# Designing a minibinder for a Hymenobacter DUF4304 protein

The target is a DUF4304 domain-containing protein from Hymenobacter.

Target sequence: MLDKFDVQAQFTRLLSGKLWPEFKKRGYKRHCGNFRYYDAAGWGKIVNVQKSAFSTKGNISFTINTGLYLREAERYLMGRANEEKFLEPDCLIRKRIGSLAGNDLDLWYNLDGQTVWSDVEAVVTQDVHQVVLPYLDGIRSVEDIMHQLFRERGPGVFAGIRALFVYGRKAEARQWLADEQNSTVYTYRKKQLQELSRELDATE

Starting binder: DDDDEEIKKEIRLRMEKAMDELKEIKKEIKSVMKEMEEAPSNGMSPEEMRAFMALLKRLRNELQRVMESLESLKQELEEEQ

Structure prediction before any mutation:
Amino acid sequence: MLDKFDVQAQFTRLLSGKLWPEFKKRGYKRHCGNFRYYDAAGWGKIVNVQKSAFSTKGNISFTINTGLYLREAERYLMGRANEEKFLEPDCLIRKRIGSLAGNDLDLWYNLDGQTVWSDVEAVVTQDVHQVVLPYLDGIRSVEDIMHQLFRERGPGVFAGIRALFVYGRKAEARQWLADEQNSTVYTYRKKQLQELSRELDATE
Amino acid sequence: DDDDEEIKKEIRLRMEKAMDELKEIKKEIKSVMKEMEEAPSNGMSPEEMRAFMALLKRLRNELQRVMESLESLKQELEEEQ
């Protein structure tokens, strides 16, 4: 039977010994459960290994979050930017590993005293190699992030429209805004979209 | 050290913003549900119903993402201890 130190040690070995080396060789930097890549042109990508708030010392549940970061979008939205120390929640496009893999938005992994370490290691490693790394490796520029934002048009409509606008894609931002205005039947949303339209007019 | 305290300050600021965002999303969900309740059932088209349901799903996903952000920020703050 494993005690709480054994479970925590297994989690640390997974992070440091199995997950981190794949990101290290790709030029990421690490801080705790965050593997962060930041480019001087003001974009970045991140993996965040998140423990559940319900984890205990003898029972760790965790998931893998990803984020795509745009400095100038953060500066506009928040009034300041973390830049090379950006956090996963600072990212414009955020996807959990279950979402990246398809329809499972709440994929969590578990380590406890009954866990066979090699089974968890194999599953997490496979998911990172087959889902996370191909996704992140495809992002190499501001343009790649903007392309994904434009293609997906979500989940953050207001932040997405603002990001397009800030990065000089004003016609695309206004087309997205117009499409949202034309498709919504919801009165409160119509008011929000009118306010955004006034914001963009005033910023030009 | 000074870098650690600056990181904690930024984390706390993000948490405050996330809590404000939660309040706004919850208010928007309530507003959407009220608008759906007040629409005559015979007067709402299937297309309009699908649009409202899609909006609610999007708002619930946004709510979940902000809650997840708060958990992540709390973890970041604890790791800086």
């Amino acid at each position: 039977m494993l005690d709480k130190f054994d479970v925590q040690a297994q989690f640390t070995r997974l992070l440091s010994g199995k997950l981190w080396p794949e990101f290290k060789k790709r030029g990421y930097k690490r801080h705790c459960g965050n593997f962060r890549y930041y480019d001087a042109a003001g974009w970045g990508k991140i993996v965040n290994v998140q423990k559940s708030a319900f984890s205990t010392k003898g029972n760790i549940s965790f998931t893998i979050n990803t984020g795509l970061y745009l400095r100038e979008a953060e500066r506009y939205l928040m009034g300041r930017a973390n830049e090379e120390k950006f956090l996963e929640p600072d990212c414009l496009i955020r996807k959990r590993i279950g979402s990246l893999a398809g329809n499972d938005l709440d994929l969590w992994y578990n380590l406890d005293g009954q866990t066979v370490w090699s089974d968890v290691e194999a599953v997490v490693t496979q998911d990172v190699h087959q889902v996370v790394l191909p996704y992140l490796d495809g992002i190499r520029s501001v343009e790649d992030i903007m392309h994904q934002l434009f293609r997906e048009r979500g989940p953050g409509v207001f932040a997405g429209i603002r990001a397009l606008f800030v990065y000089g894609r004003k016609a695309e931002a206004r087309q997205w805004l117009a499409d949202e205005q034309n498709s919504t039947v919801y009165t409160y949303r119509k008011k929000q979209l009118q306010e955004l339209s006034r914001e963009l007019d005033a910023t030009e | 050290d000074d870098d650690d305290e600056e990181i904690k300050k930024e984390i706390r600021l993000r948490m405050e913003k996330a809590m404000d965002e939660l309040k706004e999303i919850k208010k928007e969900i309530k507003s959407v549900m009220k608008e759906m309740e007040e629409a005559p059932s015979n007067g709402m088209s299937p297309e309009e119903m699908r649009a409202f349901m899609a909006l609610l799903k999007r708002l619930r996903n946004e709510l979940q993402r902000v809650m997840e952000s708060l958990e992540s920020l709390k973890q970041e703050l604890e790791e800086e201890q």

All structures and outcomes here are computed predictions, not experimental measurements.

## Contacts along the two helices

Is Arg14Lys/Lys17Leu/Glu71Asp/Glu76Arg predicted to be neutral for binding? On the binder's first helix, Arg14 forms salt bridges with target Glu74 and Asp90, and Lys17 rests against Met78. On the second, Glu71 hydrogen-bonds to target Gln50, and Glu76 to Asn34 and Asn48.

No, it is predicted to be highly detrimental, so the starting design remains the reference, the best design so far. No reliable pose emerges, and the blame cannot be divided among the substitutions.

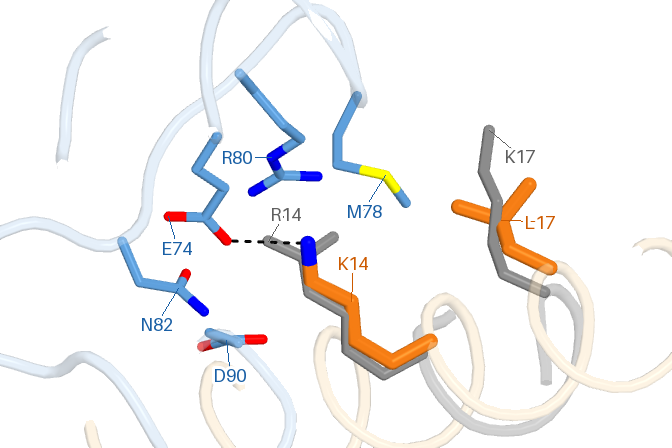
Arg14Lys/Lys17Leu near target Glu74, Met78 and Asp90, with old side chains gray, new ones orange and target residues blue. Here and below, any dashes link polar atoms that lie close in one sampled model; the text goes by what most predictions agree on, which may be fewer bonds.

Is Leu55Glu, on the second helix, a favourable change in the model? The leucine lies against target Tyr186 and Arg189.

Yes, it is favourable and enters the reference. Glu55 keeps the Tyr186 packing, hydrogen-bonds to that residue and forms a salt bridge with Arg189, although binder Ser31 loses its hold on Tyr186. A carboxylate probably suits these polar neighbours better than leucine does.

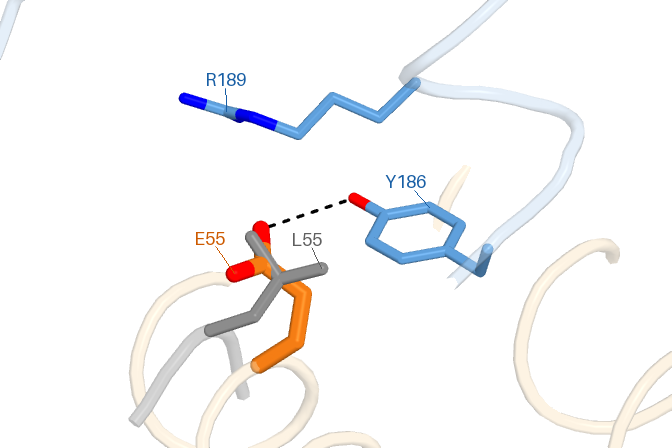
Leu55Glu with target Tyr186 and Arg189.

Does Leu73Tyr enhance predicted affinity over the reference? Leu73, further along the same helix, touches target Pro89.

Yes, predicted affinity rises, and the substitution is kept. Tyr73 covers both Leu87 and Pro89 and hydrogen-bonds to Asp90. Aromatic rings pack well against proline, and the broader contact may explain the gain.

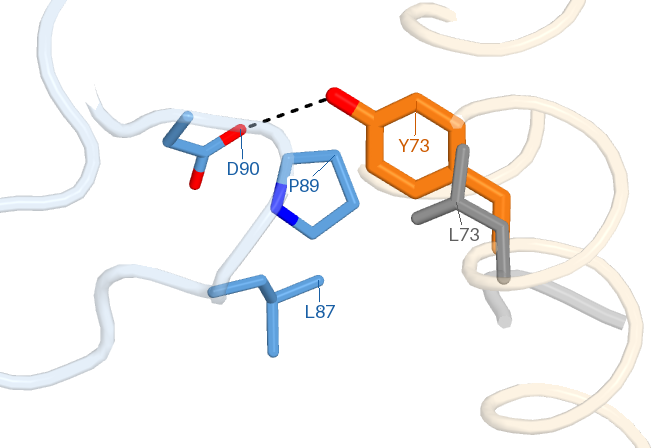
Leu73Tyr with target Leu87, Pro89 and Asp90.

By the model's estimate, does Arg14Tyr strengthen, weaken or preserve binding? Arg14 now pairs with target Glu74 and Asp90 and leans on Met78.

It weakens binding by this estimate and is dropped. The binder adopts a different pose, with Tyr14 against Leu87 and Pro89 and hydrogen-bonded to Asn34 and the Glu88 backbone. Arginine's charge and reach likely help hold the first helix by the acidic residues.

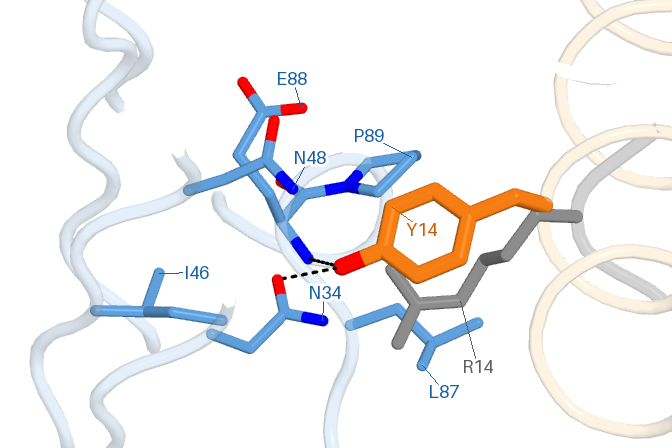
Arg14Tyr near target Asn34, Leu87, Glu88 and Pro89, with the old binder laid onto the new pose.

## The middle of the second helix and the flanking contacts

Is Ala51Lys/Arg65Trp predicted to bind worse than the reference? Binder Ala51 touches target Val185, while Arg65 sits close to another positive charge, target Arg94.

No, it is predicted to bind better, and both substitutions carry forward. Lys51 still touches Val185. Trp65 packs against Arg94, Pro155 and Gly156 and makes a backbone hydrogen bond with Arg94, while binder Glu55 loses its salt bridge. Trading repulsion for packing is a plausible explanation, but neither substitution is tested alone.

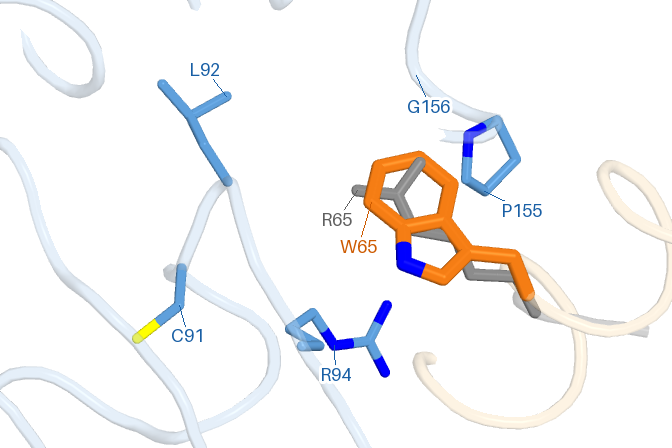
Arg65Trp with target Arg94, Pro155 and Gly156.

Is Arg14Tyr/Val32Leu/Glu71Trp/Tyr73Ile neutral in the model? Binder Arg14 bridges target Glu74 and Asp90, Val32 contacts Tyr186, Glu71 grazes Gln50 and Ala53, and Tyr73 covers Leu87 and Pro89.

No, it is strongly detrimental, yields no dependable pose and is discarded. Arg14Tyr already hurts alone, and losing the ring at 73 may compound the damage.

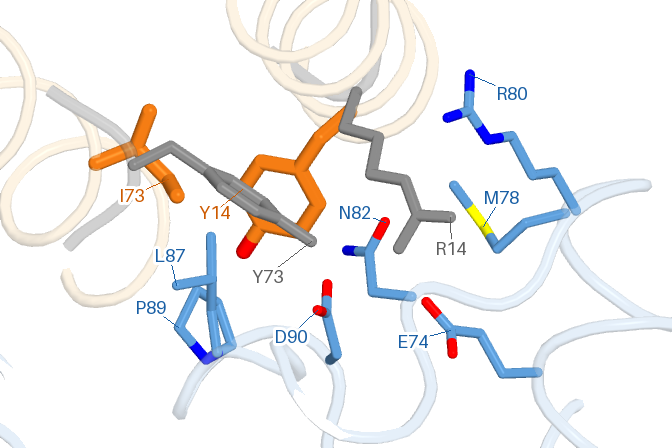
Arg14Tyr/Tyr73Ile laid onto the earlier pose, near target Glu74, Leu87, Pro89 and Asp90.

Would Glu6Phe be favourable for predicted binding? This residue, early in the first helix, only brushes target Arg80.

It is about neutral, so the reference stands. Phe6 finds no lasting partner, suggesting that this position is too peripheral for a ring to help.

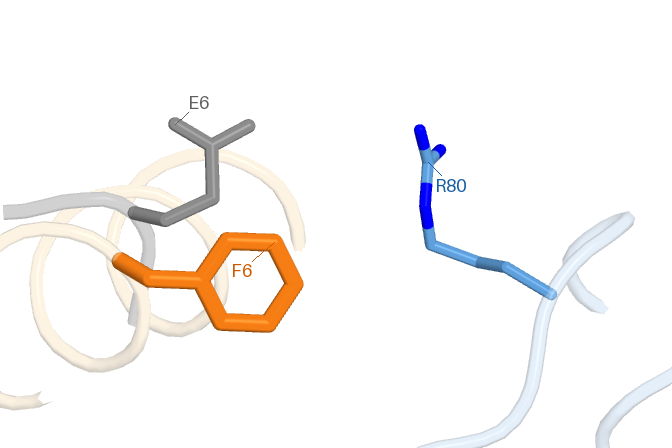
Glu6Phe with target Arg80.

Does Glu80Asp show enhanced computed affinity? Glu80, at the binder's far end, makes only faint contact with target His31.

No, computed affinity is diminished, and Glu80 stays. Asp80 skims Cys32 and the pose shifts: binder Arg14 loses Glu74, and Glu28 loses Tyr186. The local contacts do not explain why so small a change reaches so far.

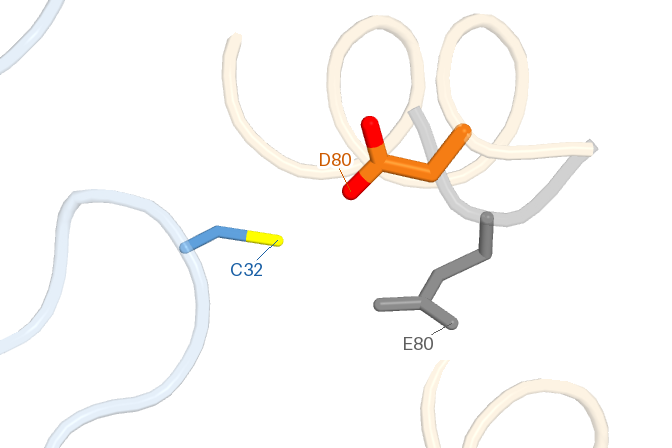
Glu80Asp with target Cys32, the old binder laid onto the new pose.

What is the best estimate for Arg14Phe/Glu35Ser/Phe52Lys/Glu71Gln: stronger, weaker or unchanged binding? Binder Arg14 pairs with target Glu74 and Asp90, Glu35 touches Tyr186 and hydrogen-bonds to Thr187, Phe52 rests on Val185, and Glu71 is barely engaged.

Binding is estimated to be far weaker, and the variant is set aside. The model cannot place it with confidence, perhaps because salt bridges, hydrogen bonds and hydrophobic packing are all disturbed at once.

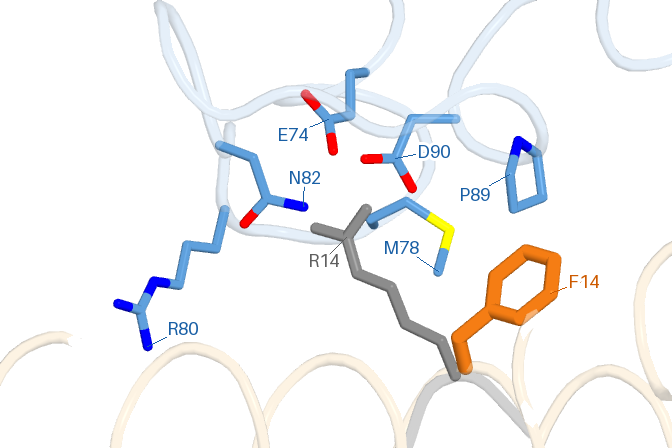
Arg14Phe laid onto the earlier pose, near target Glu74, Met78 and Asp90.

## Around target Pro89

Is Tyr73Trp predicted to bind worse than the reference? The tyrosine lies over target Leu87 and Pro89 and hydrogen-bonds to Asp90.

Yes, far worse by prediction, so Tyr73 stays. No trustworthy pose is found. Tryptophan's double ring may be too bulky for a site that accepts leucine and tyrosine.

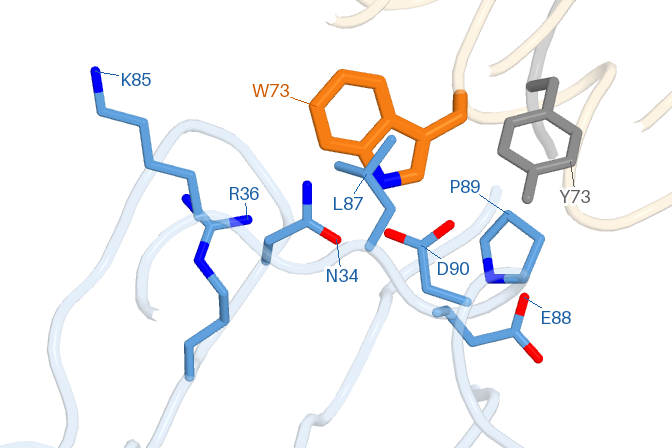
Tyr73Trp laid onto the earlier pose, near target Leu87, Pro89 and Asp90.

Is Tyr73Arg, which replaces that same ring, neutral for modelled binding?

No, modelled binding suffers greatly, and this variant also is dropped without a credible pose. Arginine could in principle pair with target Asp90, but a flexible, charged chain is probably a poor cover for Leu87 and Pro89.

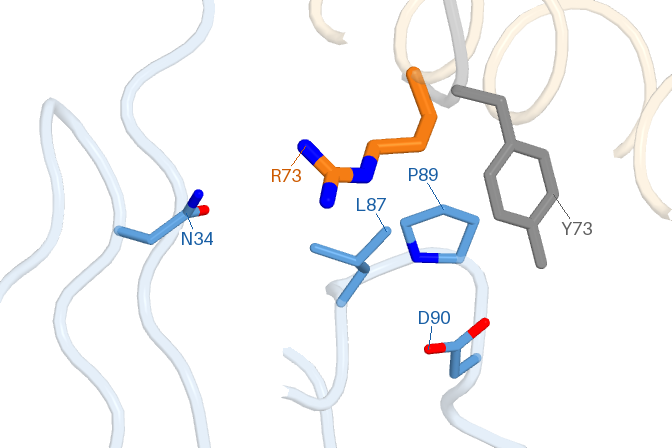
Tyr73Arg laid onto the earlier pose, near target Leu87, Pro89 and Asp90.

Does the model regard Ser72Val as favourable? Binder Ser72 hydrogen-bonds to target Glu88 and touches Pro89.

Yes, and it joins the reference. Val72 gives up the hydrogen bond but stays against Pro89, which binder Ser69 now also contacts. Nonpolar packing seems to be worth more here than the hydroxyl.

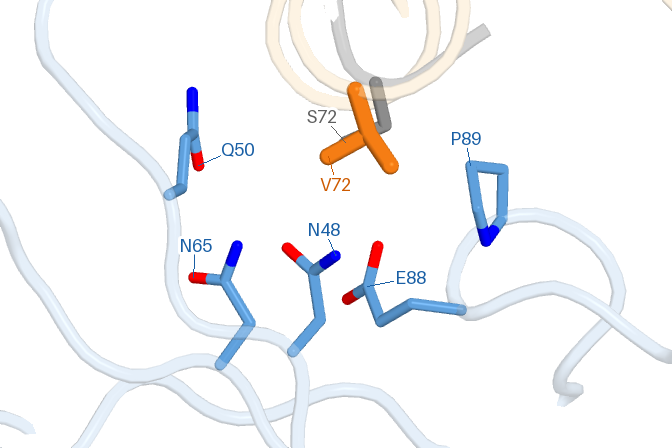
Ser72Val with target Glu88 and Pro89.

## The charged contacts and the Tyr186 loop

Does Arg14Ile/Arg58Ala enhance predicted affinity? Binder Arg14 bridges target Glu74 and Asp90, near the like-charged Arg80. Arg58 pairs with target Glu180 but also lies near Arg189.

No, predicted affinity falls sharply, and both arginines stay. There is no convincing pose. The lost salt bridges probably outweigh any relief from repulsion, though the two substitutions cannot be separated.

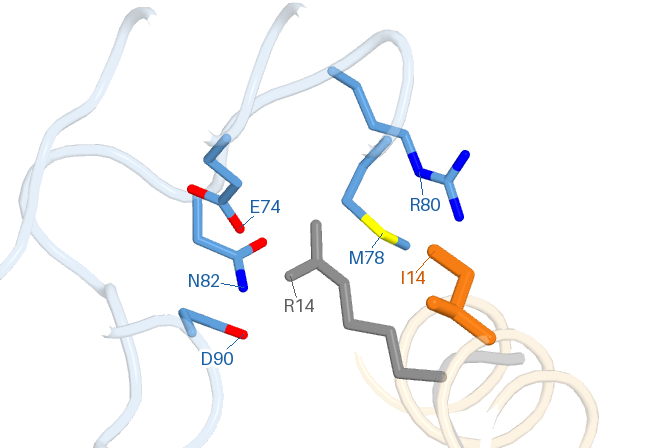
Arg14Ile laid onto the earlier pose, near target Glu74, Arg80 and Asp90.

Is Leu13Glu/Ser31Asp/Phe52Trp/Tyr73Phe estimated to strengthen, weaken or preserve binding? Binder Leu13 and Ser31 only graze target Arg80 and Tyr188, respectively. Phe52 rests on Val185 and Tyr186, and Tyr73 on Leu87 and Pro89, by now without its Asp90 hydrogen bond.

It strengthens binding by this estimate and becomes the reference. Asp31 packs against and hydrogen-bonds to Tyr186, Trp52 and Phe73 keep their predecessors' partners, and Glu13 remains marginal. Binder Glu55 gains hydrogen bonds to Thr184 and the Val185 backbone, while Arg14 loses Glu74. A closer grip on the Tyr186 loop may be responsible, but no single substitution can be credited.

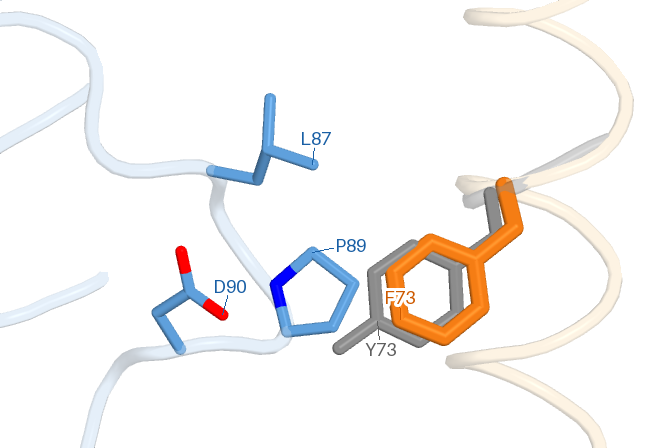
Tyr73Phe with target Leu87, Pro89 and Asp90.

Is Lys30Ala/Trp52Tyr/Arg58Gln/Gln75Ser predicted to bind worse than the reference? Binder Lys30 has no steady partner, Trp52 covers target Val185 and Tyr186, and Arg58 sits near Arg189. Gln75 touches Gln50 and hydrogen-bonds to the backbones of Val49 and Lys51.

No, the predictions are comparable, and the reference is unchanged. Ala30 stays out of contact, Tyr52 keeps only Val185, and Ser75 loses the Val49 bond. Gln58 hydrogen-bonds to the Pro155 backbone, and binder Glu55 regains Arg189. Gains and losses may cancel.

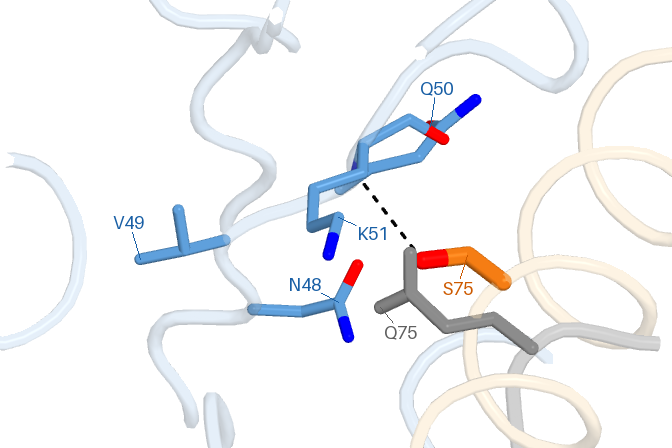
Gln75Ser with target Val49, Gln50 and Lys51.

## What the target wants from a binder

The best design carries Leu13Glu/Ser31Asp/Ala51Lys/Phe52Trp/Leu55Glu/Arg65Trp/Ser72Val/Leu73Phe. It is predicted to bind far better than the start, with a confidently modelled interface.

Final binder: DDDDEEIKKEIRERMEKAMDELKEIKKEIKDVMKEMEEAPSNGMSPEEMRKWMAELKRLRNELQWVMESLEVFKQELEEEQ

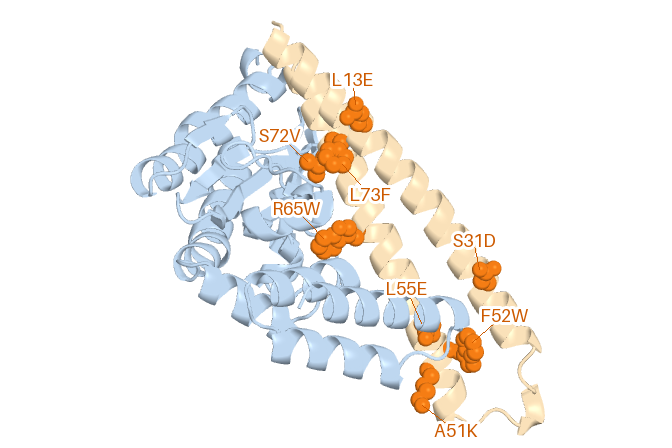
The final complex, with the target pale blue, the binder pale orange and side chains that differ from the start as orange spheres.

At the target's Val185 and Tyr186, the predictions favor hydrogen-bonding acids at binder positions 31, 35 and 55, alongside packing from Val32 and an aromatic residue at 52. Of these, only Glu55 is tested alone. Against target Leu87 and Pro89, they favor a single aromatic ring at 73, with valine beside it at 72. Between these patches, the best design uses Trp65 to cover target Arg94 and Pro155.

The predictions also favor keeping binder Arg14, which pairs with target Asp90, since every variant lacking it fares worse. They argue against tryptophan or arginine at 73 and against shortening Glu80 to aspartate, and they show no gain from phenylalanine at the peripheral position 6.